Side-chain changes in a minibinder against a carrier domain-containing protein

The target is a carrier domain-containing protein from Pseudomonadota.

Target sequence: MELAEITKTVISLARKVDEKNITLTPESALVADLGLESVQIIEFLCEVEDHFDIVIGEDSLADVVTVSDLAELVYHLSREKKL

Starting minibinder: QSEEITRTALRAAYPALRIARKKIKKLLEKGDASEEEIEEIIEEILENAPPEAYPLVLEFVEYLLRRRQ

The two are predicted to dock like this:
């Protein structure tokens, strides 16, 4: 479970929810650059949890701004689950 | 402004919204869910959500029902 692979998957999941077809990079801001409505952000996060079989705690989301930030959180959570 | 409020509400409501997504999606997979079944699930979700999250929960449920597929 490599960070680069997680990042690519996160982008793919974001595009499933994003109707604007905006070019996404690891530096893209989840809210500002993706332009997702509140409910779309929720659906996106749920899709991420389902795909990686993790639980994203609300406290952990406080520091998440970009695609890269989320991918790092997923990487960390995936390792905790394995332990 | 509204983005700031949305983020705060999202964080407070997220656990309940996760449950709502599971329940609503499972219900919609049946393809013939009754209005009564939907209302029962909405009531259950709201019982487990903080009151400040109610508008967001209802918006999310409506969004899920609208997407159906």
């Amino acid at each position: 479970m490599e960070l680069a692979e997680i990042t690519k998957t996160v982008i793919s999941l974001a595009r499933k929810v994003d109707e604007k077809n905006i070019t996404l990079t690891p530096e893209s801001a989840l809210v500002a650059d993706l332009g997702l409505e509140s409910v779309q952000i929720i659906e996106f996060l749920c899709e991420v949890e389902d795909h990686f079989d993790i639980v994203i705690g609300e406290d952990s989301l406080a520091d998440v701004v970009t695609v890269s930030d989320l991918a790092e959180l997923v990487y960390h959570l995936s390792r905790e689950k394995k332990l | 402004q509204s983005e700031e409020i949305t983020r705060t509400a999202l964080r407070a409501a997220y656990p309940a919204l996760r449950i709502a997504r599971k329940k609503i999606k499972k219900l919609l997979e049946k393809g013939d869910a009754s209005e009564e079944e939907i209302e029962e699930i909405i009531e259950e979700i709201l019982e487990n959500a903080p009151p400040e999250a109610y508008p967001l929960v209802l918006e999310f449920v409506e969004y899920l029902l609208r997407r159906r597929q």

Every structure and outcome here is computed, not measured.

1. Under L10M and F60S, the binder's predicted affinity moves downward. In the starting design, L10 on helix 1 rests against target I42, while F60 on helix 3 covers target V39, I42 and E43. Serine is too small and polar to replace that ring, a plausible cost, but the variant has no reliable modelled placement and the two changes cannot be separated. The starting sequence remains the working design.

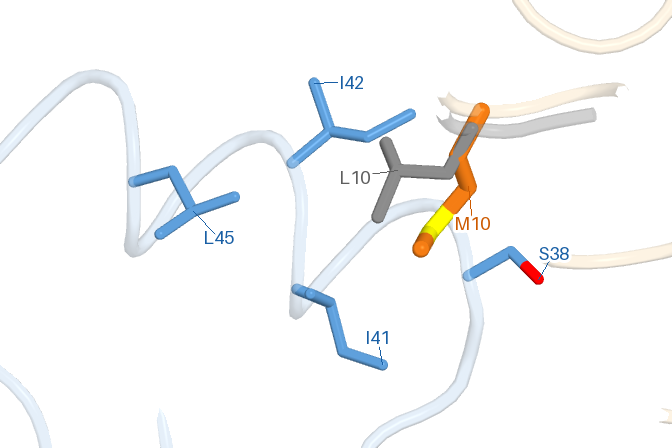
L10M beside target S38, I41, I42 and L45, with the old side chain gray, the new one orange and target residues blue. The close-ups each come from a single predicted structure, whose polar contacts are dashed; the text goes by what most predictions agree on, which may be fewer bonds.

2. With R7Q and R18Y in place, the binder is predicted to underperform the working design. On helix 1, R7 only grazes target V31, but R18 forms a salt bridge with target E49 and a hydrogen bond to the backbone of target I56. Tyrosine cannot supply that charge pairing, which may matter, although the new contacts are uncertain. Neither change is kept.

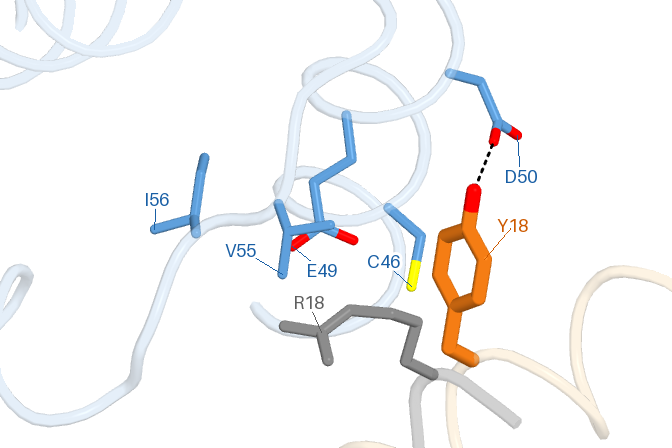
R18Y with target C46, E49, D50, V55 and I56.

3. The E3S, I5V, Y14F and L58R variant is a stronger predicted binder than the working design. Y14 on helix 1 lay against target L45 and E49, hydrogen bonding to the latter. F14 gives up that bond but also reaches target I42 and C46, suggesting that a plain aromatic ring suits this largely nonpolar patch. Binder R21 gains contact with target E43, while S3, V5 and R58 make no lasting contact. All four changes carry forward, with the credit unassigned.

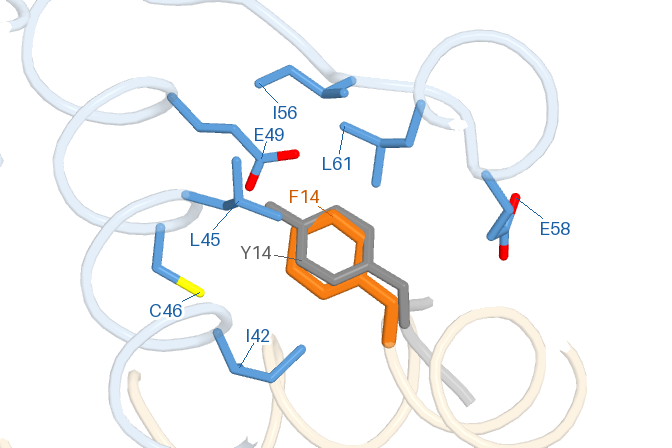
Y14F among target I42, L45, C46, E49 and L61.

4. The R11E and R18Y variant is expected to show weaker binding than the working design. R11 on helix 1 lies against target E58 and A62, so glutamate there could bring like charges together. R18Y again removes the charge that pairs with target E49. Both explanations rest on the old contacts, since the variant cannot be placed with confidence. It is dropped.

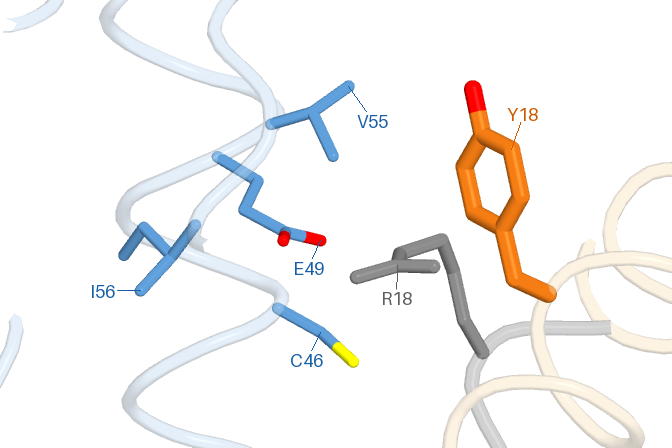
R18Y laid onto the earlier design's pose, near target C46, E49, V55 and I56.

5. Under E47R and R68Y, computed affinity moves upward. R68 on helix 3 had no stable partner, whereas Y68 lies against target E43 and hydrogen bonds to target E43 and E47. Neighboring binder R67 gains a salt bridge to target E43, as binder K25 loses its bridges to both glutamates. The binder's own position 47, on helix 2, stays out of contact, so the tyrosine is the likelier contributor, though it is not tested alone. Both changes are kept.

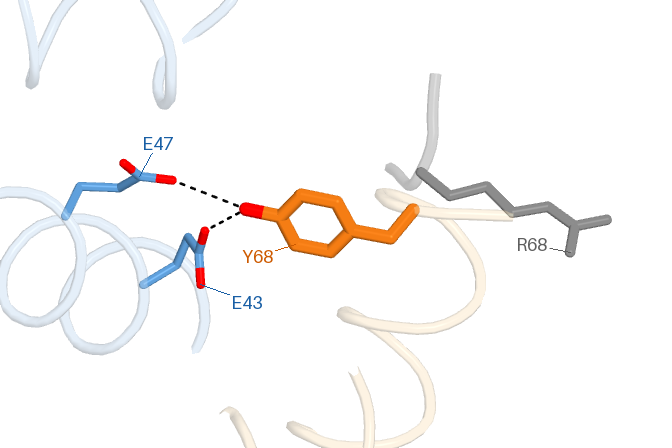
R68Y with target E43 and E47.

6. With Y63F and R67A in place, the modelled binder falls short of the working design. On helix 3, F63 meets target V39, Q40 and E43 just as tyrosine did, but A67 loses the salt bridge to target E43. Packing is also lost between binder Y68 and target E43, and between binder L10 and target S38 and I41. Removing a positive charge beside an acidic patch seems the more probable cause. Both changes are discarded.

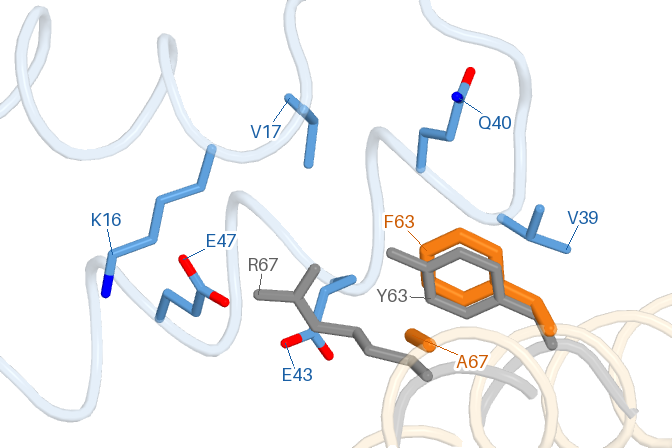
Y63F and R67A near target V39, Q40, E43 and E47.

7. The R11I and E52A variant is computed to be a stronger binder than the working design. I11 keeps the arginine's contacts with target E58 and L61 and lets go of target A62. The arginine had no salt bridge here, so a compact hydrophobic side chain may be a better neighbor for the leucine. Binder position 52 on helix 3 has no regular target contact before or after, though an indirect effect is possible. Both changes join the working design.

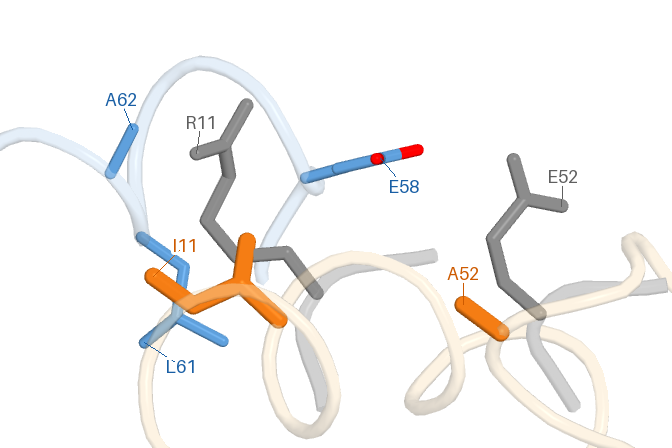
R11I and E52A, shown with target E58, L61 and A62.

8. The L17N variant is predicted to show far weaker binding than the working design. L17 on helix 1 presses against target I42, as do binder L10, F14 and F60. Asparagine is similar in size but polar, and its amide would probably be poorly satisfied in this hydrophobic cluster. No dependable complex emerges to confirm that explanation, but the loss belongs to this single change. Leucine stays.

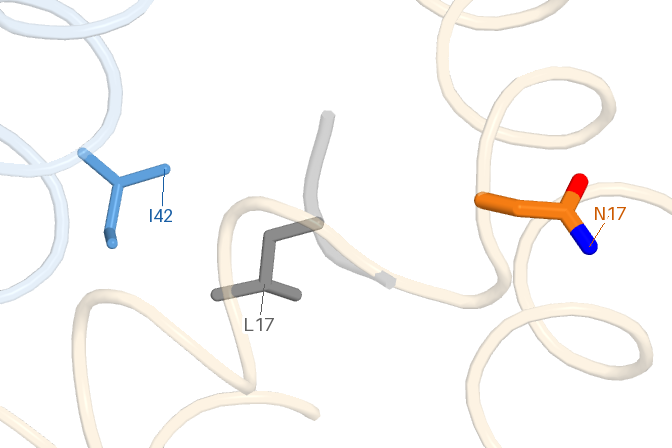
L17N laid onto the earlier design's pose, beside target I42.

9. Under R7A, S34T, L65V and Y68N, predicted affinity moves sharply downward. In the working design, R7 now lies against target V31 and hydrogen bonds to the backbone of target A62 and V64, and alanine does neither. N68 loses the tyrosine's bonds to target E43 and E47, and binder R67 leaves target E43, although binder K25 regains a bridge to target E47. The changes at loop position 34 and helix 3 position 65 lie outside the interface. Shortening side chains 7 and 68 plausibly explains the drop, and nothing is kept.

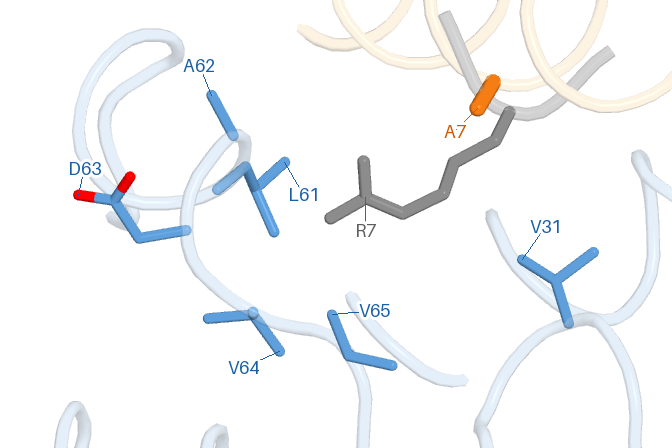
R7A near target V31, A62, D63 and V64.

10. With R7P, L10I, F14R and E59A in place, the binder is expected to underperform the working design by a wide margin. R14 forms a salt bridge with target E49 and bonds to the backbone of target I56, but gives up the ring's broad nonpolar contact. P7 and I10 disengage from the target, and A59 on helix 3 only brushes target V39. Proline may also distort helix 1. The new polar bonds apparently cannot repay these combined losses, and the variant is set aside.

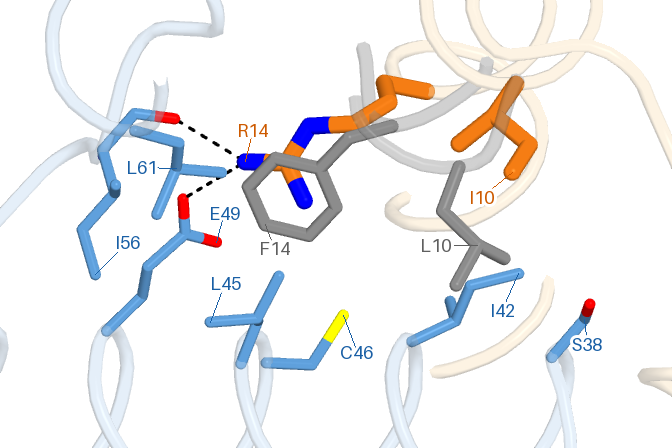
F14R and L10I with target S38, I42, L45, C46, E49, I56 and L61.

11. The I11H and F14V variant is a much weaker predicted binder than the working design. F14 spanned target I42, L45, C46, E49 and L61, and the shorter valine holds none of them. H11 keeps target E58 but loses target L61. The binder also shifts on the target, with its K25 gaining salt bridges as its R67 loses one. Hydrophobic bulk in this part of helix 1 seems to help seat the binder, and I11 and F14 remain.

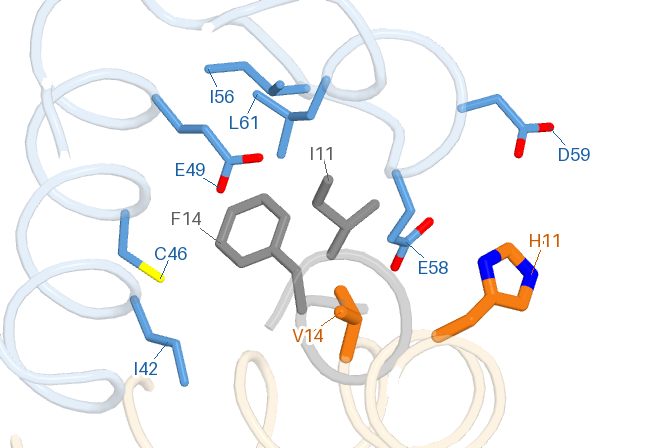
F14V and I11H near target I42, C46, E49, E58 and L61.

12. The A20L variant is expected to show stronger binding than the working design. Neither alanine nor leucine at this helix 1 position touches the target consistently, and the only new contact is between binder T6 and target V31. The contacts therefore do not readily explain the gain. Leucine might improve packing within the binder and so adjust how helix 1 is presented. The change is carried forward.

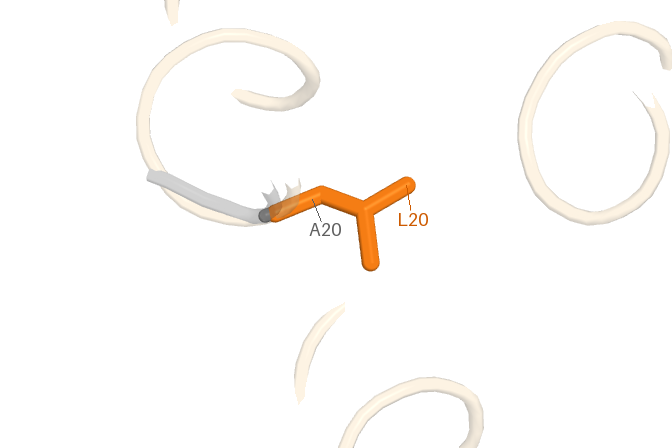
A20L, with no target residue close enough to be drawn.

13. Under S3N, R7P, L10I and E40K, modelled affinity moves downward. P7 still touches target V31 but cannot donate the arginine's hydrogen bonds to the target backbone. I10 retains target S38 and I41 while losing I42, so side-chain branching may matter even between isomers. N3 loses a faint contact with target V31 and A32, and K40 on helix 2 stays clear of the interface. The working design is unchanged.

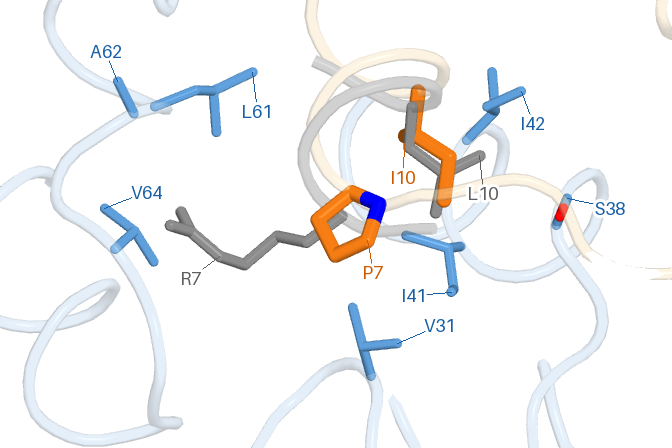
L10I and R7P with target V31, S38, I41, I42, A62 and V64.

14. With L10R in place, the binder is computed to underperform the working design. Arginine meets the same target residues as leucine, S38, I41 and I42, while binder T6 and R7 both slip off target V31. A long, charged side chain is probably a poor match for the isoleucines and may nudge the start of helix 1 aside. Keeping the same neighbors does not guarantee the same quality of fit. L10 is retained.

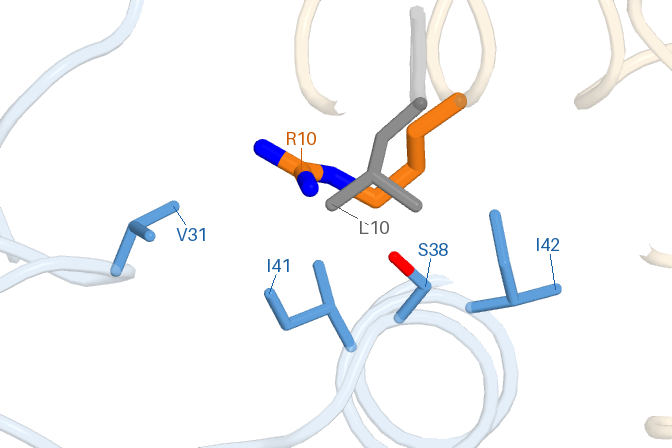
L10R beside target V31, S38, I41 and I42.

15. The R21L variant is predicted to be a far weaker binder than the working design. From helix 1, R21 forms salt bridges with target E43, E47 and D50 while resting against target C46. Leucine preserves only the cysteine contact, and binder R67 also loses its bridge to target E47. As a lone change, this is the clearest sign that the acidic cluster favors a positive partner. It is not adopted.

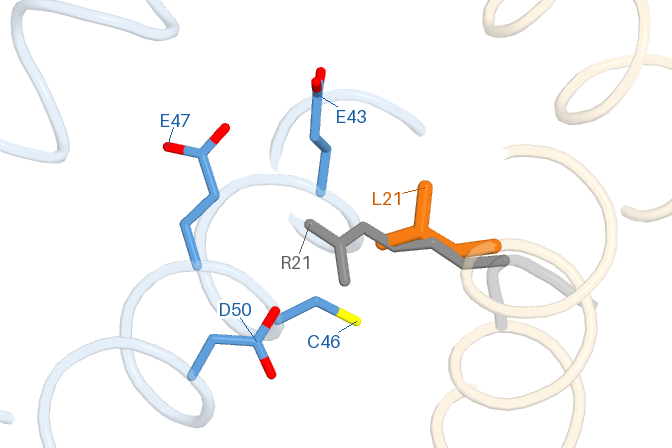
R21L with target E43, C46, E47 and D50.

16. The F14Y, R21K, R67I and Y68F variant is expected to bind more weakly than the working design. Y14 keeps the ring's contacts and adds hydrogen bonds to target E49 and the backbone of target L45 and C46. However, K21 bridges target E43 and E47 without reaching D50, I67 forms no salt bridges, and F68, lacking a hydroxyl, disengages. The thinner polar network around the target's acids may outweigh anything Y14 adds. None of the changes is kept.

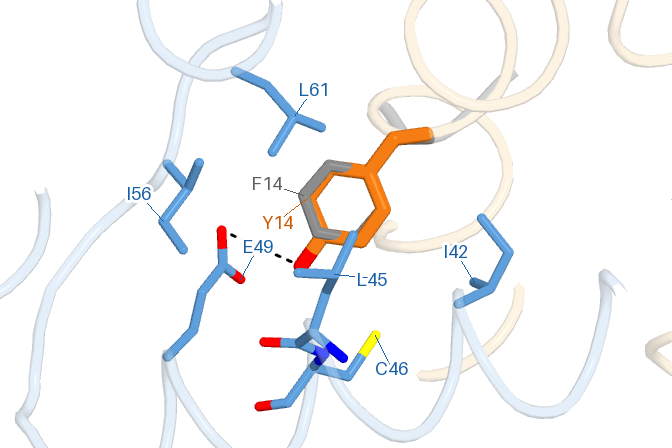
F14Y among target I42, L45, C46, E49, I56 and L61.

17. Under T6P, A9V, L20A and Y68N, predicted affinity falls steeply. P6 loses the threonine's contact with target V31, and N68 again fails to engage target E43 and E47. Binder positions 9 and 20 make no lasting target contact, but L20A undoes a change that was favorable alone. That reversal, the lost tyrosine and a proline in helix 1 could all contribute. The working design stands.

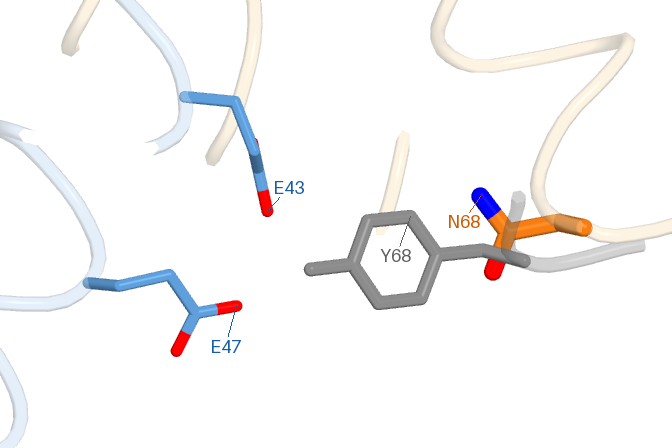
Y68N with target E43 and E47.

18. With L10Y and F60N in place, the binder is predicted to fall far short of the working design. Y10 touches target V31 and I41 but leaves S38 and I42. N60 retains only target V39, losing I42 and E43, and binder Y63 parts from target Q40. Both changes withdraw a hydrophobic partner from target I42, a likely reason for the large loss. Neither is kept.

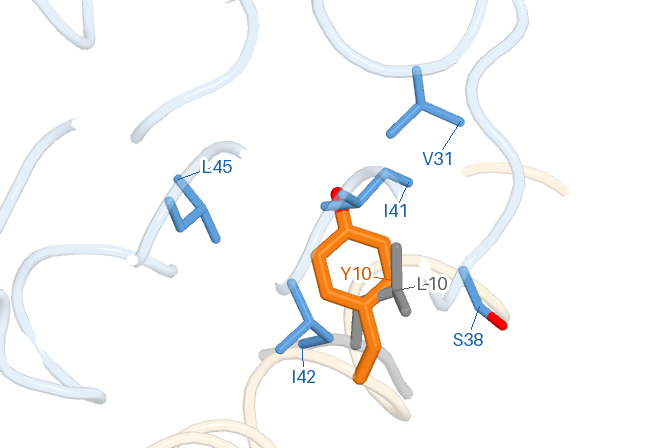
L10Y near target V31, S38, I41, I42 and L45.

The best design overall is variant 12, which carries E3S, I5V, R11I, Y14F, A20L, E47R, E52A, L58R and R68Y. Its interface is modelled with confidence, and its predicted binding is far better than that of the starting design.

Final minibinder: QSSEVTRTALIAAFPALRILRKKIKKLLEKGDASEEEIEEIIEEILRNAPPAAYPLVREFVEYLLRRYQ

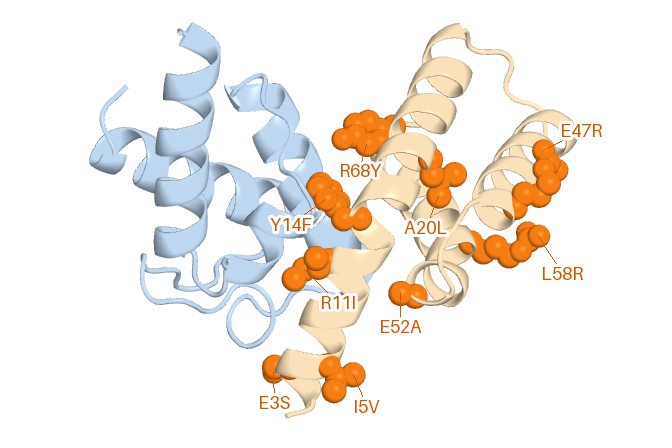
The whole final complex, with the target pale blue, the binder pale orange and side chains that differ from the start as orange spheres.

The predictions favor a binder that surrounds target I42 with hydrophobic side chains: leucines at 10 and 17 and phenylalanines at 14 and 60. Binder I11 extends this surface to target L61, and binder Y63 covers target V39 and Q40. Leucine is also preferred to alanine at binder position 20, apparently for an indirect reason.

Around that core, the predictions favor long side chains that donate hydrogen bonds. Binder R21, R67 and Y68 serve the acidic cluster of target E43, E47 and D50, binder R18 pairs with target E49, and binder R7 reaches the target backbone at A62 and V64.

Single changes argue most directly against a charge at binder position 10, a polar residue at 17 and loss of the positive charge at 21. Combined changes suggest, less firmly, avoiding small or charged replacements for F14, small polar residues at 60 and 68, removal of the arginines at 7, 18 and 67, and proline early in helix 1.